# Fitting a nanobody to an acidic helical surface

How can a binder cover a surface crowded with carboxylates, when burying each one strips away its water? This site on an archaeal nucleotide pyrophosphohydrolase poses that problem, with helices that mix many acidic side chains with tryptophan, tyrosine and methionine.

Target sequence: MDLKYIQEKMKELYYVKDSERGVYATFTWLVEEVGELAEALLSKNKDSLEEELADVLAWTVSVANLVGIDLEEALRKKYHI

Starting nanobody (VHH): QVQLVETGGGLVQTGGSLRLSCKASGRTFSDYLMGWFRQAPGKERDFVAKIGRSIPPTTYADSVKGRFTISRDNASNMVYLLMNNLKPEDTAVYYCAAGRSSGPASEEAEAYDYWGQGTQVTVSS

Predicted starting complex, target first:
Amino acid sequence: MDLKYIQEKMKELYYVKDSERGVYATFTWLVEEVGELAEALLSKNKDSLEEELADVLAWTVSVANLVGIDLEEALRKKYHI
Amino acid sequence: QVQLVETGGGLVQTGGSLRLSCKASGRTFSDYLMGWFRQAPGKERDFVAKIGRSIPPTTYADSVKGRFTISRDNASNMVYLLMNNLKPEDTAVYYCAAGRSSGPASEEAEAYDYWGQGTQVTVSS
Repeated sequence: MDLKYIQEKMKELYYVKDSERGVYATFTWLVEEVGELAEALLSKNKDSLEEELADVLAWTVSVANLVGIDLEEALRKKYHI
Repeated sequence: QVQLVETGGGLVQTGGSLRLSCKASGRTFSDYLMGWFRQAPGKERDFVAKIGRSIPPTTYADSVKGRFTISRDNASNMVYLLMNNLKPEDTAVYYCAAGRSSGPASEEAEAYDYWGQGTQVTVSS
């Protein structure tokens, strides 16, 4: 499973909802999830950590789709990988 | 674990207002994403609104934006839905729900682990 596939799947599932909400509101949900990840780290709950990390990534992908950025290409360009 | 009880439903005329309340019992209320869903006869449960737990962010279904306001009070373990400018199409059983994940799927009922029994809202024309 690669990042292009993840972006395409997230766009298929959530782009309409995310677009109706708007990019700034969608970003605010990402910030909320980062806070939830911080709490999971402090509590050392492994099941919570897995879920919160997946959600942080999912929201990041949603923002990338809303602004029209190919994350694989962005990473390749920035980090030469 | 959390138990949820909705109150505040009733009969109201078109253009009227109601405030629904959801009381949660349990020690970890502040750990939950809270949502409101509604179900009209013969239909599936539809998303109405959700509220996170930190900032918190809110999100509304398009059909209720500008008319409904979700809020929460963690000190009293309460979630509220203020419904203004009610329309006949708002007639439904309204459910309070709690879930642990604020991910992109959290407008879907399957993302919520705990549900109340619902409160009837009827909007007469």

All structures and outcomes here are computed predictions, untested by experiment. Numbering is sequential along each chain rather than by an antibody scheme. Each mutant is made from, and compared with, the template: the best design so far.

## 1. K50R, P56Q and P57L

If K50R, P56Q and P57L are introduced into CDR2, binding is predicted to weaken. The template's Lys50 rests on target Trp29, Pro57 lies against target Thr28, Trp29 and Glu32, and Pro56 is peripheral. The mutant cannot be placed reliably, so its contacts are unknown, but removing both prolines may loosen the loop.

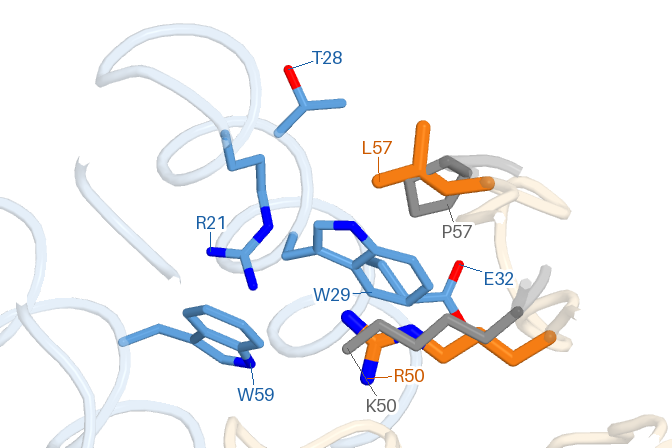
P57L and K50R near target Arg21, Trp29 and Glu32, with old side chains gray, new ones orange and target residues blue. In every panel, a dashed line is a polar contact in that particular model; the text counts only contacts that most of the models share.

## 2. P57L and R100S

In the presence of P57L and R100S, predicted binding appears diminished. Pro57 is again replaced, now alongside CDR3's Arg100, which only grazes target Glu36 and Glu52. No dependable pose emerges, and losing either the proline ring or the positive charge could be responsible.

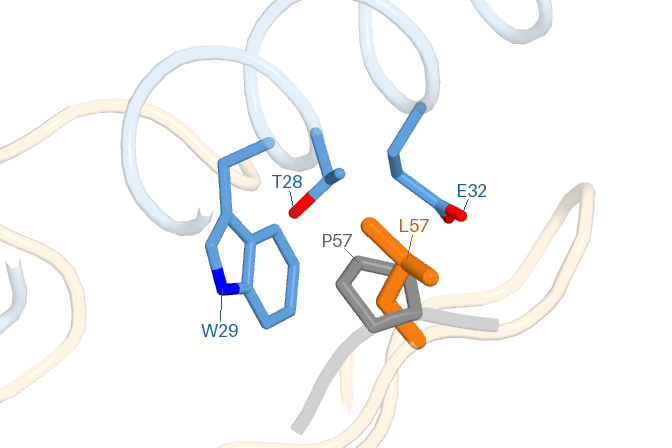
P57L beside target Thr28, Trp29 and Glu32.

## 3. L33A, P57Y and G103R

The sequence containing L33A, P57Y and G103R is expected to bind far more loosely. Leu33 in CDR1 and Pro57 both lean on target Trp29, while Gly103 in CDR3 skims target Glu33, Asp55 and Trp59. The new arrangement is uncertain; shrinking one side chain while enlarging the others may spoil the fit.

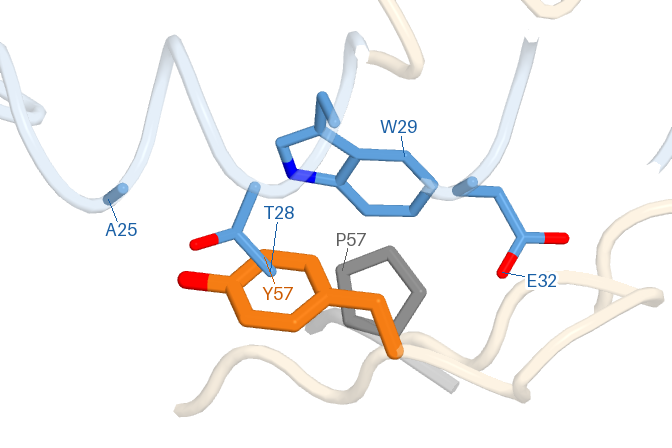
P57Y beside target Thr28, Trp29 and Glu32.

## 4. S54I and G99R

The S54I/G99R mutant looks like a better binder than the template in the model. In CDR2, Ile54 keeps serine's backbone hydrogen bond to target Glu32 and adds packing along Glu32, Gly35, Glu36 and Glu39. Even glutamates offer methylene groups to a hydrophobic neighbor. Arg99 in CDR3 finds no lasting partner, though its charge could suit the acidic surface. Both substitutions enter the template.

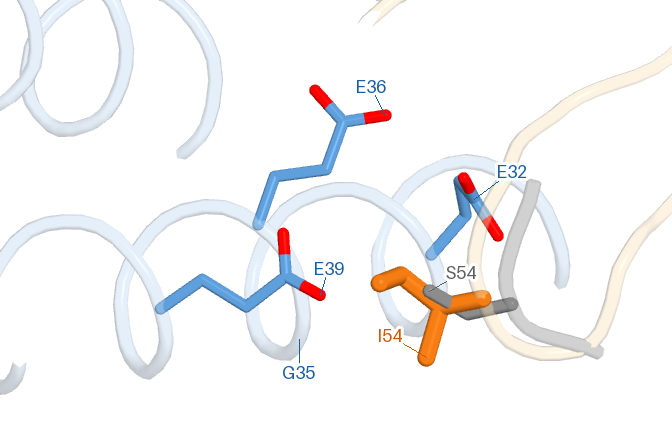
S54I beside target Glu32, Gly35, Glu36 and Glu39.

## 5. S101G and P104F

Predicted binding after S101G and P104F is weaker. Glycine removes the hydrogen bonds from CDR3's Ser101 to target Glu33 and Asp55. Phe104 covers proline's patch of target Met10, Tyr14, Ala58 and Trp59 and also reaches Ser62, but binder Ser102 loses its backbone hydrogen bond to Trp59. The extra reach apparently cannot repay the polar losses.

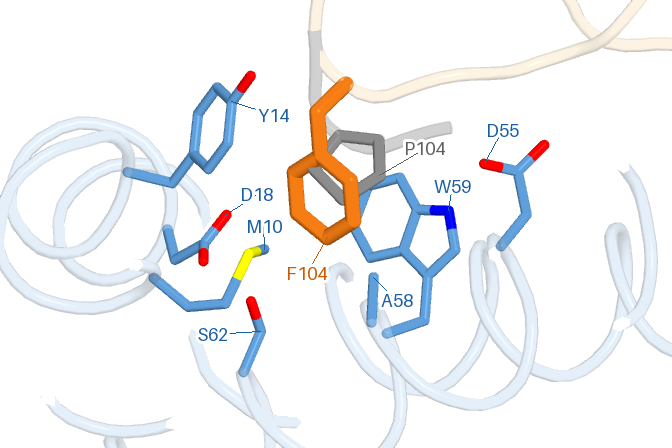
P104F among target Met10, Tyr14, Trp59 and Ser62.

## 6. I55N and S101H

For binding, I55N with S101H is predicted to be detrimental. In CDR2, Asn55 retains the backbone hydrogen bond to target Glu32 but gives up isoleucine's packing against Val31 and Glu32. His101 hydrogen-bonds to target Glu51 and Glu52 instead of Glu33 and Asp55. Either change could carry the cost.

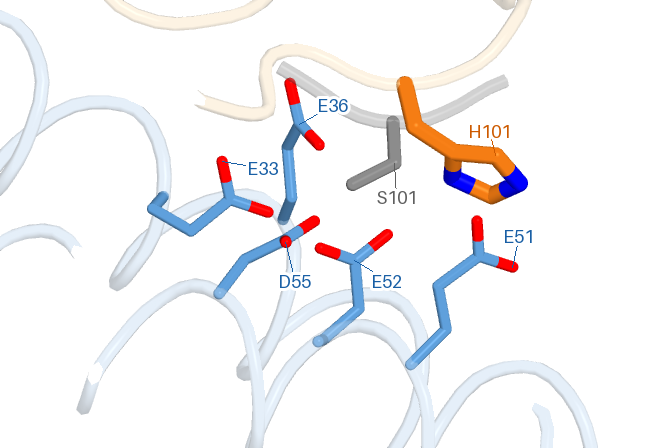
S101H near target Glu33, Glu51, Glu52 and Asp55.

## 7. G52L and I55N

If G52L and I55N are introduced, binding is expected to weaken sharply. CDR2's Gly52 just brushes target Trp29 and Glu32, where leucine may not fit, and asparagine removes the hydrocarbon facing target Val31. Without a trustworthy pose, both explanations are tentative.

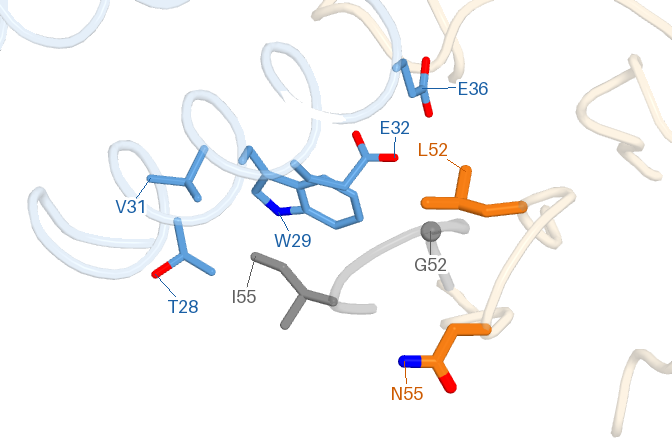
G52L and I55N near target Trp29, Val31 and Glu32.

## 8. I54L and P56G

In the presence of I54L and P56G, modelled binding appears essentially unaffected. Leu54 reproduces isoleucine's contacts, and Gly56, like proline, hardly meets target Glu32. Position 54 seems to accept either aliphatic shape. The template stays unchanged.

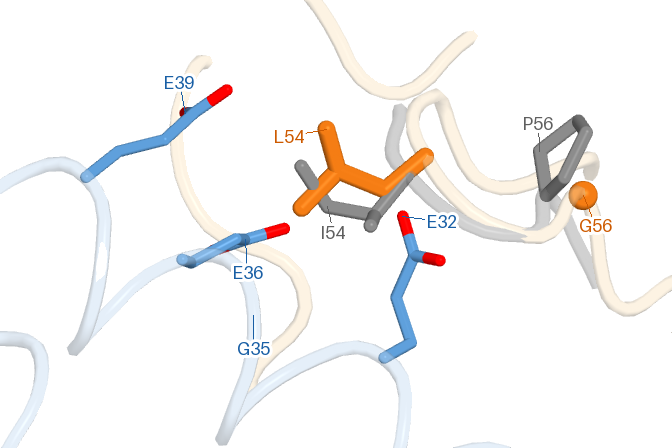
I54L and P56G near target Glu32, Gly35, Glu36 and Glu39.

## 9. R53S, P57I and S101G

The sequence containing R53S, P57I and S101G is predicted to bind much more loosely. It removes the CDR2 arginine that forms salt bridges with target Glu36 and Glu39, along with the Pro57 ring and Ser101 hydroxyl. The mutant's placement is unreliable, and these losses cannot be separated.

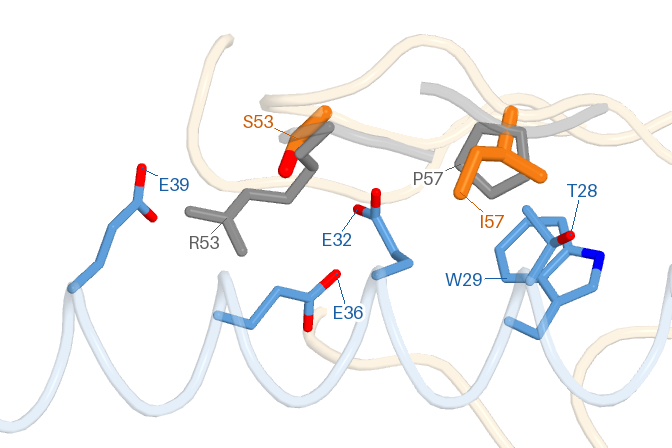
P57I and R53S, overlaid on the template's pose, near target Trp29, Glu36 and Glu39.

## 10. T59V and P104A

The T59V/P104A mutant looks like a far worse binder than the template in the model. Valine lacks the hydroxyl with which CDR2's Thr59 bonds to target Trp29, and alanine offers less surface than Pro104 to the patch around target Tyr14. Both could matter, although no convincing complex is available to check.

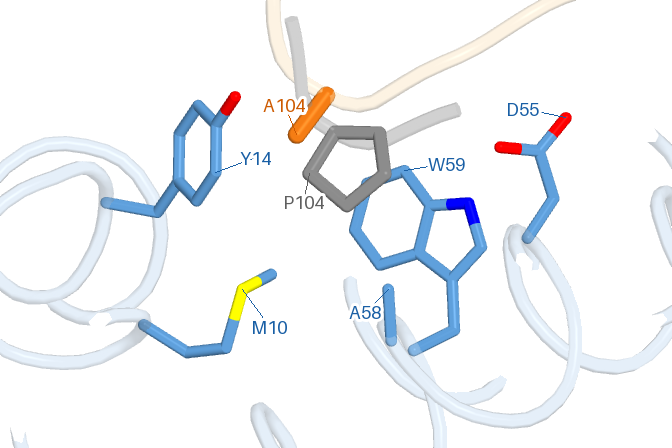
P104A among target Met10, Tyr14, Ala58 and Trp59.

## 11. S102H and E107Y

Computed binding after S102H and E107Y is much weaker. In CDR3, Ser102 nestles against target Trp29, hydrogen-bonds to Glu36, and makes backbone hydrogen bonds with Glu33, Glu36 and Trp59. Histidine may be too large there, while tyrosine cannot reproduce Glu107's salt bridge to target Arg21. The mutant's own contacts are unresolved.

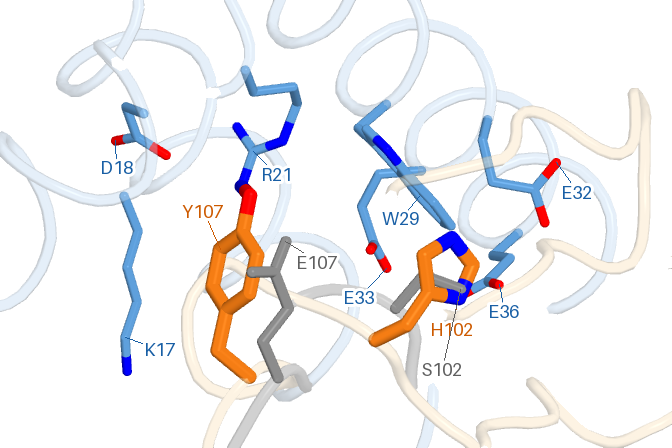
S102H and E107Y near target Arg21, Trp29, Glu33 and Glu36.

## 12. P57K and S102V

For binding, P57K with S102V is predicted to be strongly detrimental. Both original residues touch target Trp29. Lysine replaces a compact ring with a flexible chain, and valine replaces a hydroxyl with branched hydrocarbon. No clear pose results, but added positive charge evidently does not guarantee a gain.

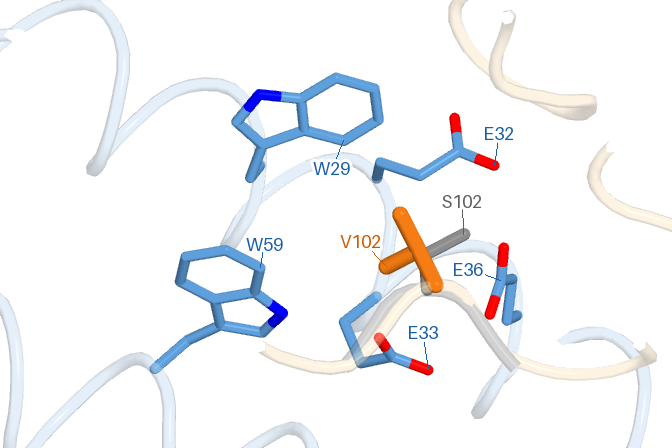
S102V among target Trp29, Glu33, Glu36 and Trp59.

## 13. I55L and A105N

If I55L and A105N are introduced, binding is predicted to improve. Leu55 preserves isoleucine's contacts with target Val31 and Glu32 and extends to Thr28. In CDR3, Asn105 rests on target Tyr14 as alanine does. Leucine's shape is a plausible source of the gain, though it is not tested alone. Both substitutions join the template.

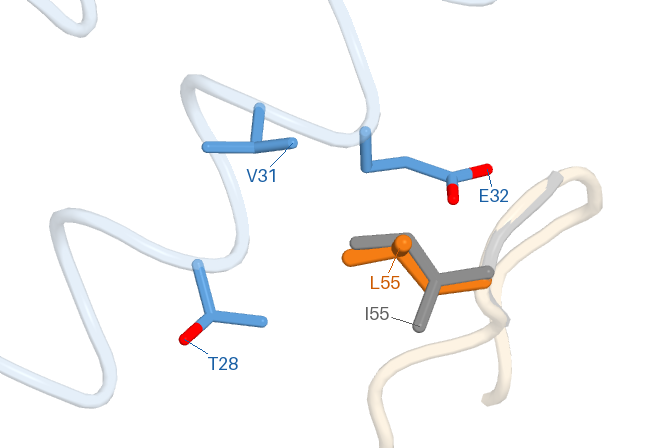
I55L beside target Thr28, Val31 and Glu32.

## 14. T58R and T59V

In the presence of T58R and T59V, predicted binding appears greatly diminished. CDR2 position 58 stays marginal to the interface, while Val59 exchanges a hydrogen bond to target Trp29 for nonpolar contact. Binder Asp31 also approaches the like-charged target Glu39. These modest shifts do not readily explain so large a drop.

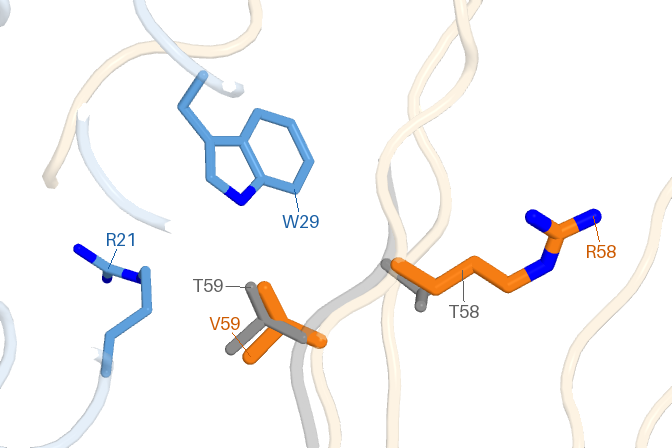
T59V and T58R near target Arg21 and Trp29.

## 15. G52A, R53Y and P56R

The sequence containing G52A, R53Y and P56R is expected to bind more tightly. Ala52 settles its methyl group against target Trp29 and Glu32. Tyr53 gives up arginine's salt bridges but keeps the backbone hydrogen bond to target Glu32 and the packing against Glu36. Arg56 remains peripheral.

Elsewhere, binder Ser101 gains hydrogen bonds to target Glu33 and Glu52. Thr59 loses its bond to target Trp29 and Asp31 nears target Glu39, so neither shift rules out a gain. A snugger CDR2 may explain the result, but no single substitution can claim it. All three are carried forward.

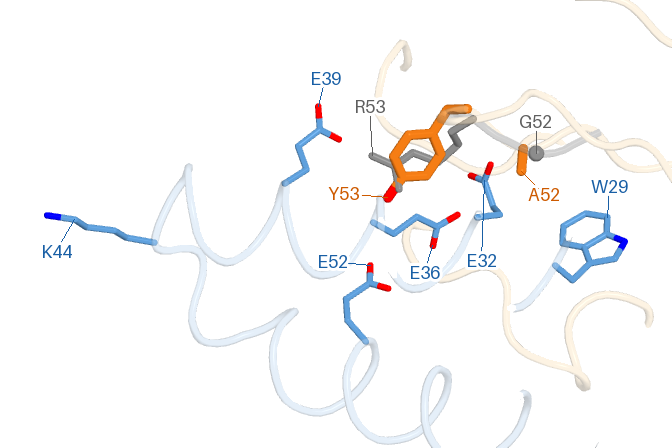
R53Y and G52A near target Trp29, Glu32, Glu36 and Glu39.

## 16. T58R and S102R

The T58R/S102R mutant is modelled as a much worse binder than the template. Thr58 scarcely reaches the target, whereas Ser102 is closely surrounded. Arginine could complement the nearby glutamates in charge, but probably exceeds serine's space. The pose is too uncertain to confirm this.

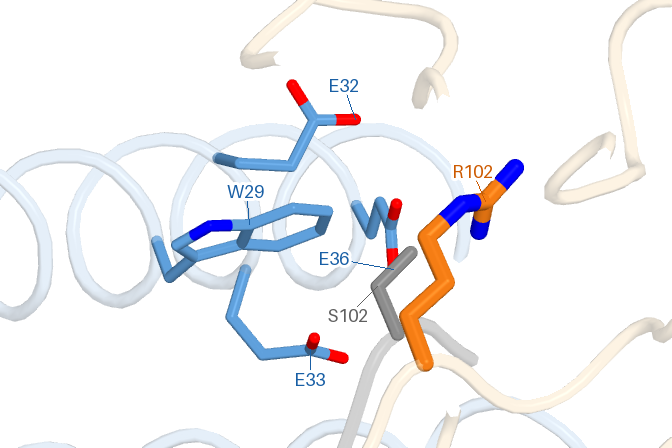
S102R among target Trp29, Glu32, Glu33 and Glu36.

## 17. G103Y and N105S

Predicted binding after G103Y and N105S is far weaker. Tyr103 spreads over target Met10, Tyr14, Asp55, Ala58 and Trp59 and hydrogen-bonds to Ser62. However, glycine's backbone bond to Asp55 disappears, binder Pro104 leaves Met10, and Ser105 loses asparagine's faint touch on Tyr14. Tyrosine may be competing with Pro104 for one patch: more contact need not mean a better fit.

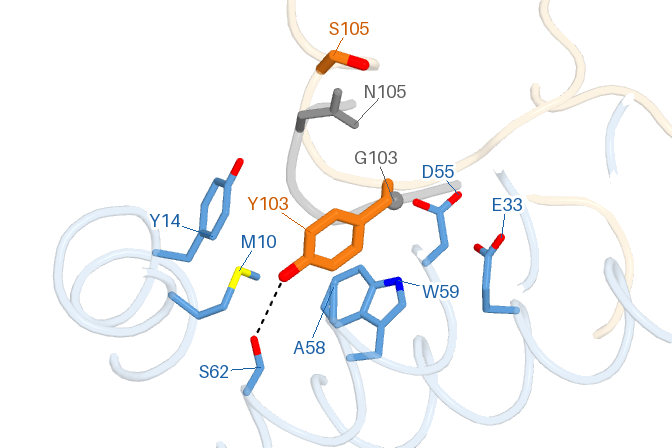
G103Y and N105S near target Met10, Tyr14, Asp55 and Ser62.

## 18. S102Y and G103W

For binding, S102Y with G103W is predicted to be severely detrimental. Large aromatics replace the small residues that hydrogen-bond to target Glu33, Glu36, Asp55 and Trp59. No credible pose is found, perhaps because CDR3 can no longer approach closely.

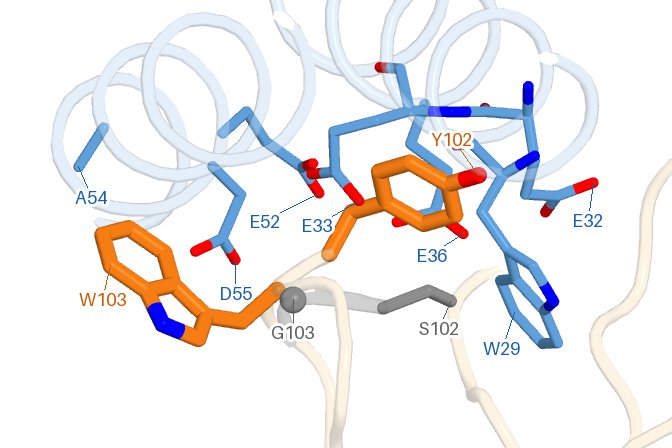
S102Y and G103W, overlaid on the template's pose, near target Trp29, Glu33, Glu36 and Asp55.

## The final design and what the target wants

The best design is mutant 15, carrying G52A, R53Y, S54I, I55L, P56R, G99R and A105N. It is predicted to bind far better than the starting nanobody, with moderate confidence in the modelled interface.

Final sequence: QVQLVETGGGLVQTGGSLRLSCKASGRTFSDYLMGWFRQAPGKERDFVAKIAYILRPTTYADSVKGRFTISRDNASNMVYLLMNNLKPEDTAVYYCAARRSSGPNSEEAEAYDYWGQGTQVTVSS

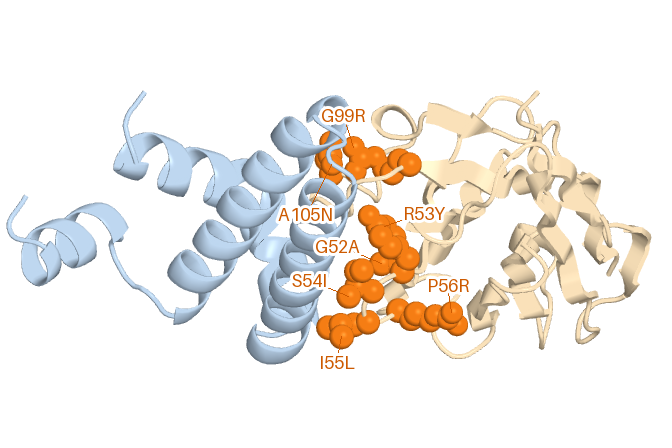
The final complex, with the target pale blue, the binder pale orange and side chains that differ from the start as orange spheres.

The predictions favor close packing around target Trp29 and along its helix. Binder Leu33, Lys50, Ala52 and Pro57 surround the tryptophan, while positions 53 to 55 make backbone hydrogen bonds to target Glu32. Aliphatic side chains suit 54 and 55, a small one suits 52, and 53 can do without salt bridges.

In CDR3, they favor small residues: Ser101, Ser102 and Gly103 to hydrogen-bond with the acidic residues, and Pro104 to cover the hydrophobic patch around target Tyr14 and Trp59.

They disfavor replacing Pro57, Ser101 or Pro104, enlarging 102 or 103, and combinations containing G52L, I55N, T58R or T59V. Because every mutant combines substitutions, these are trends rather than isolated effects. Overall, the predicted preference is for a close fit and well-placed hydrogen bonds over positive charge alone.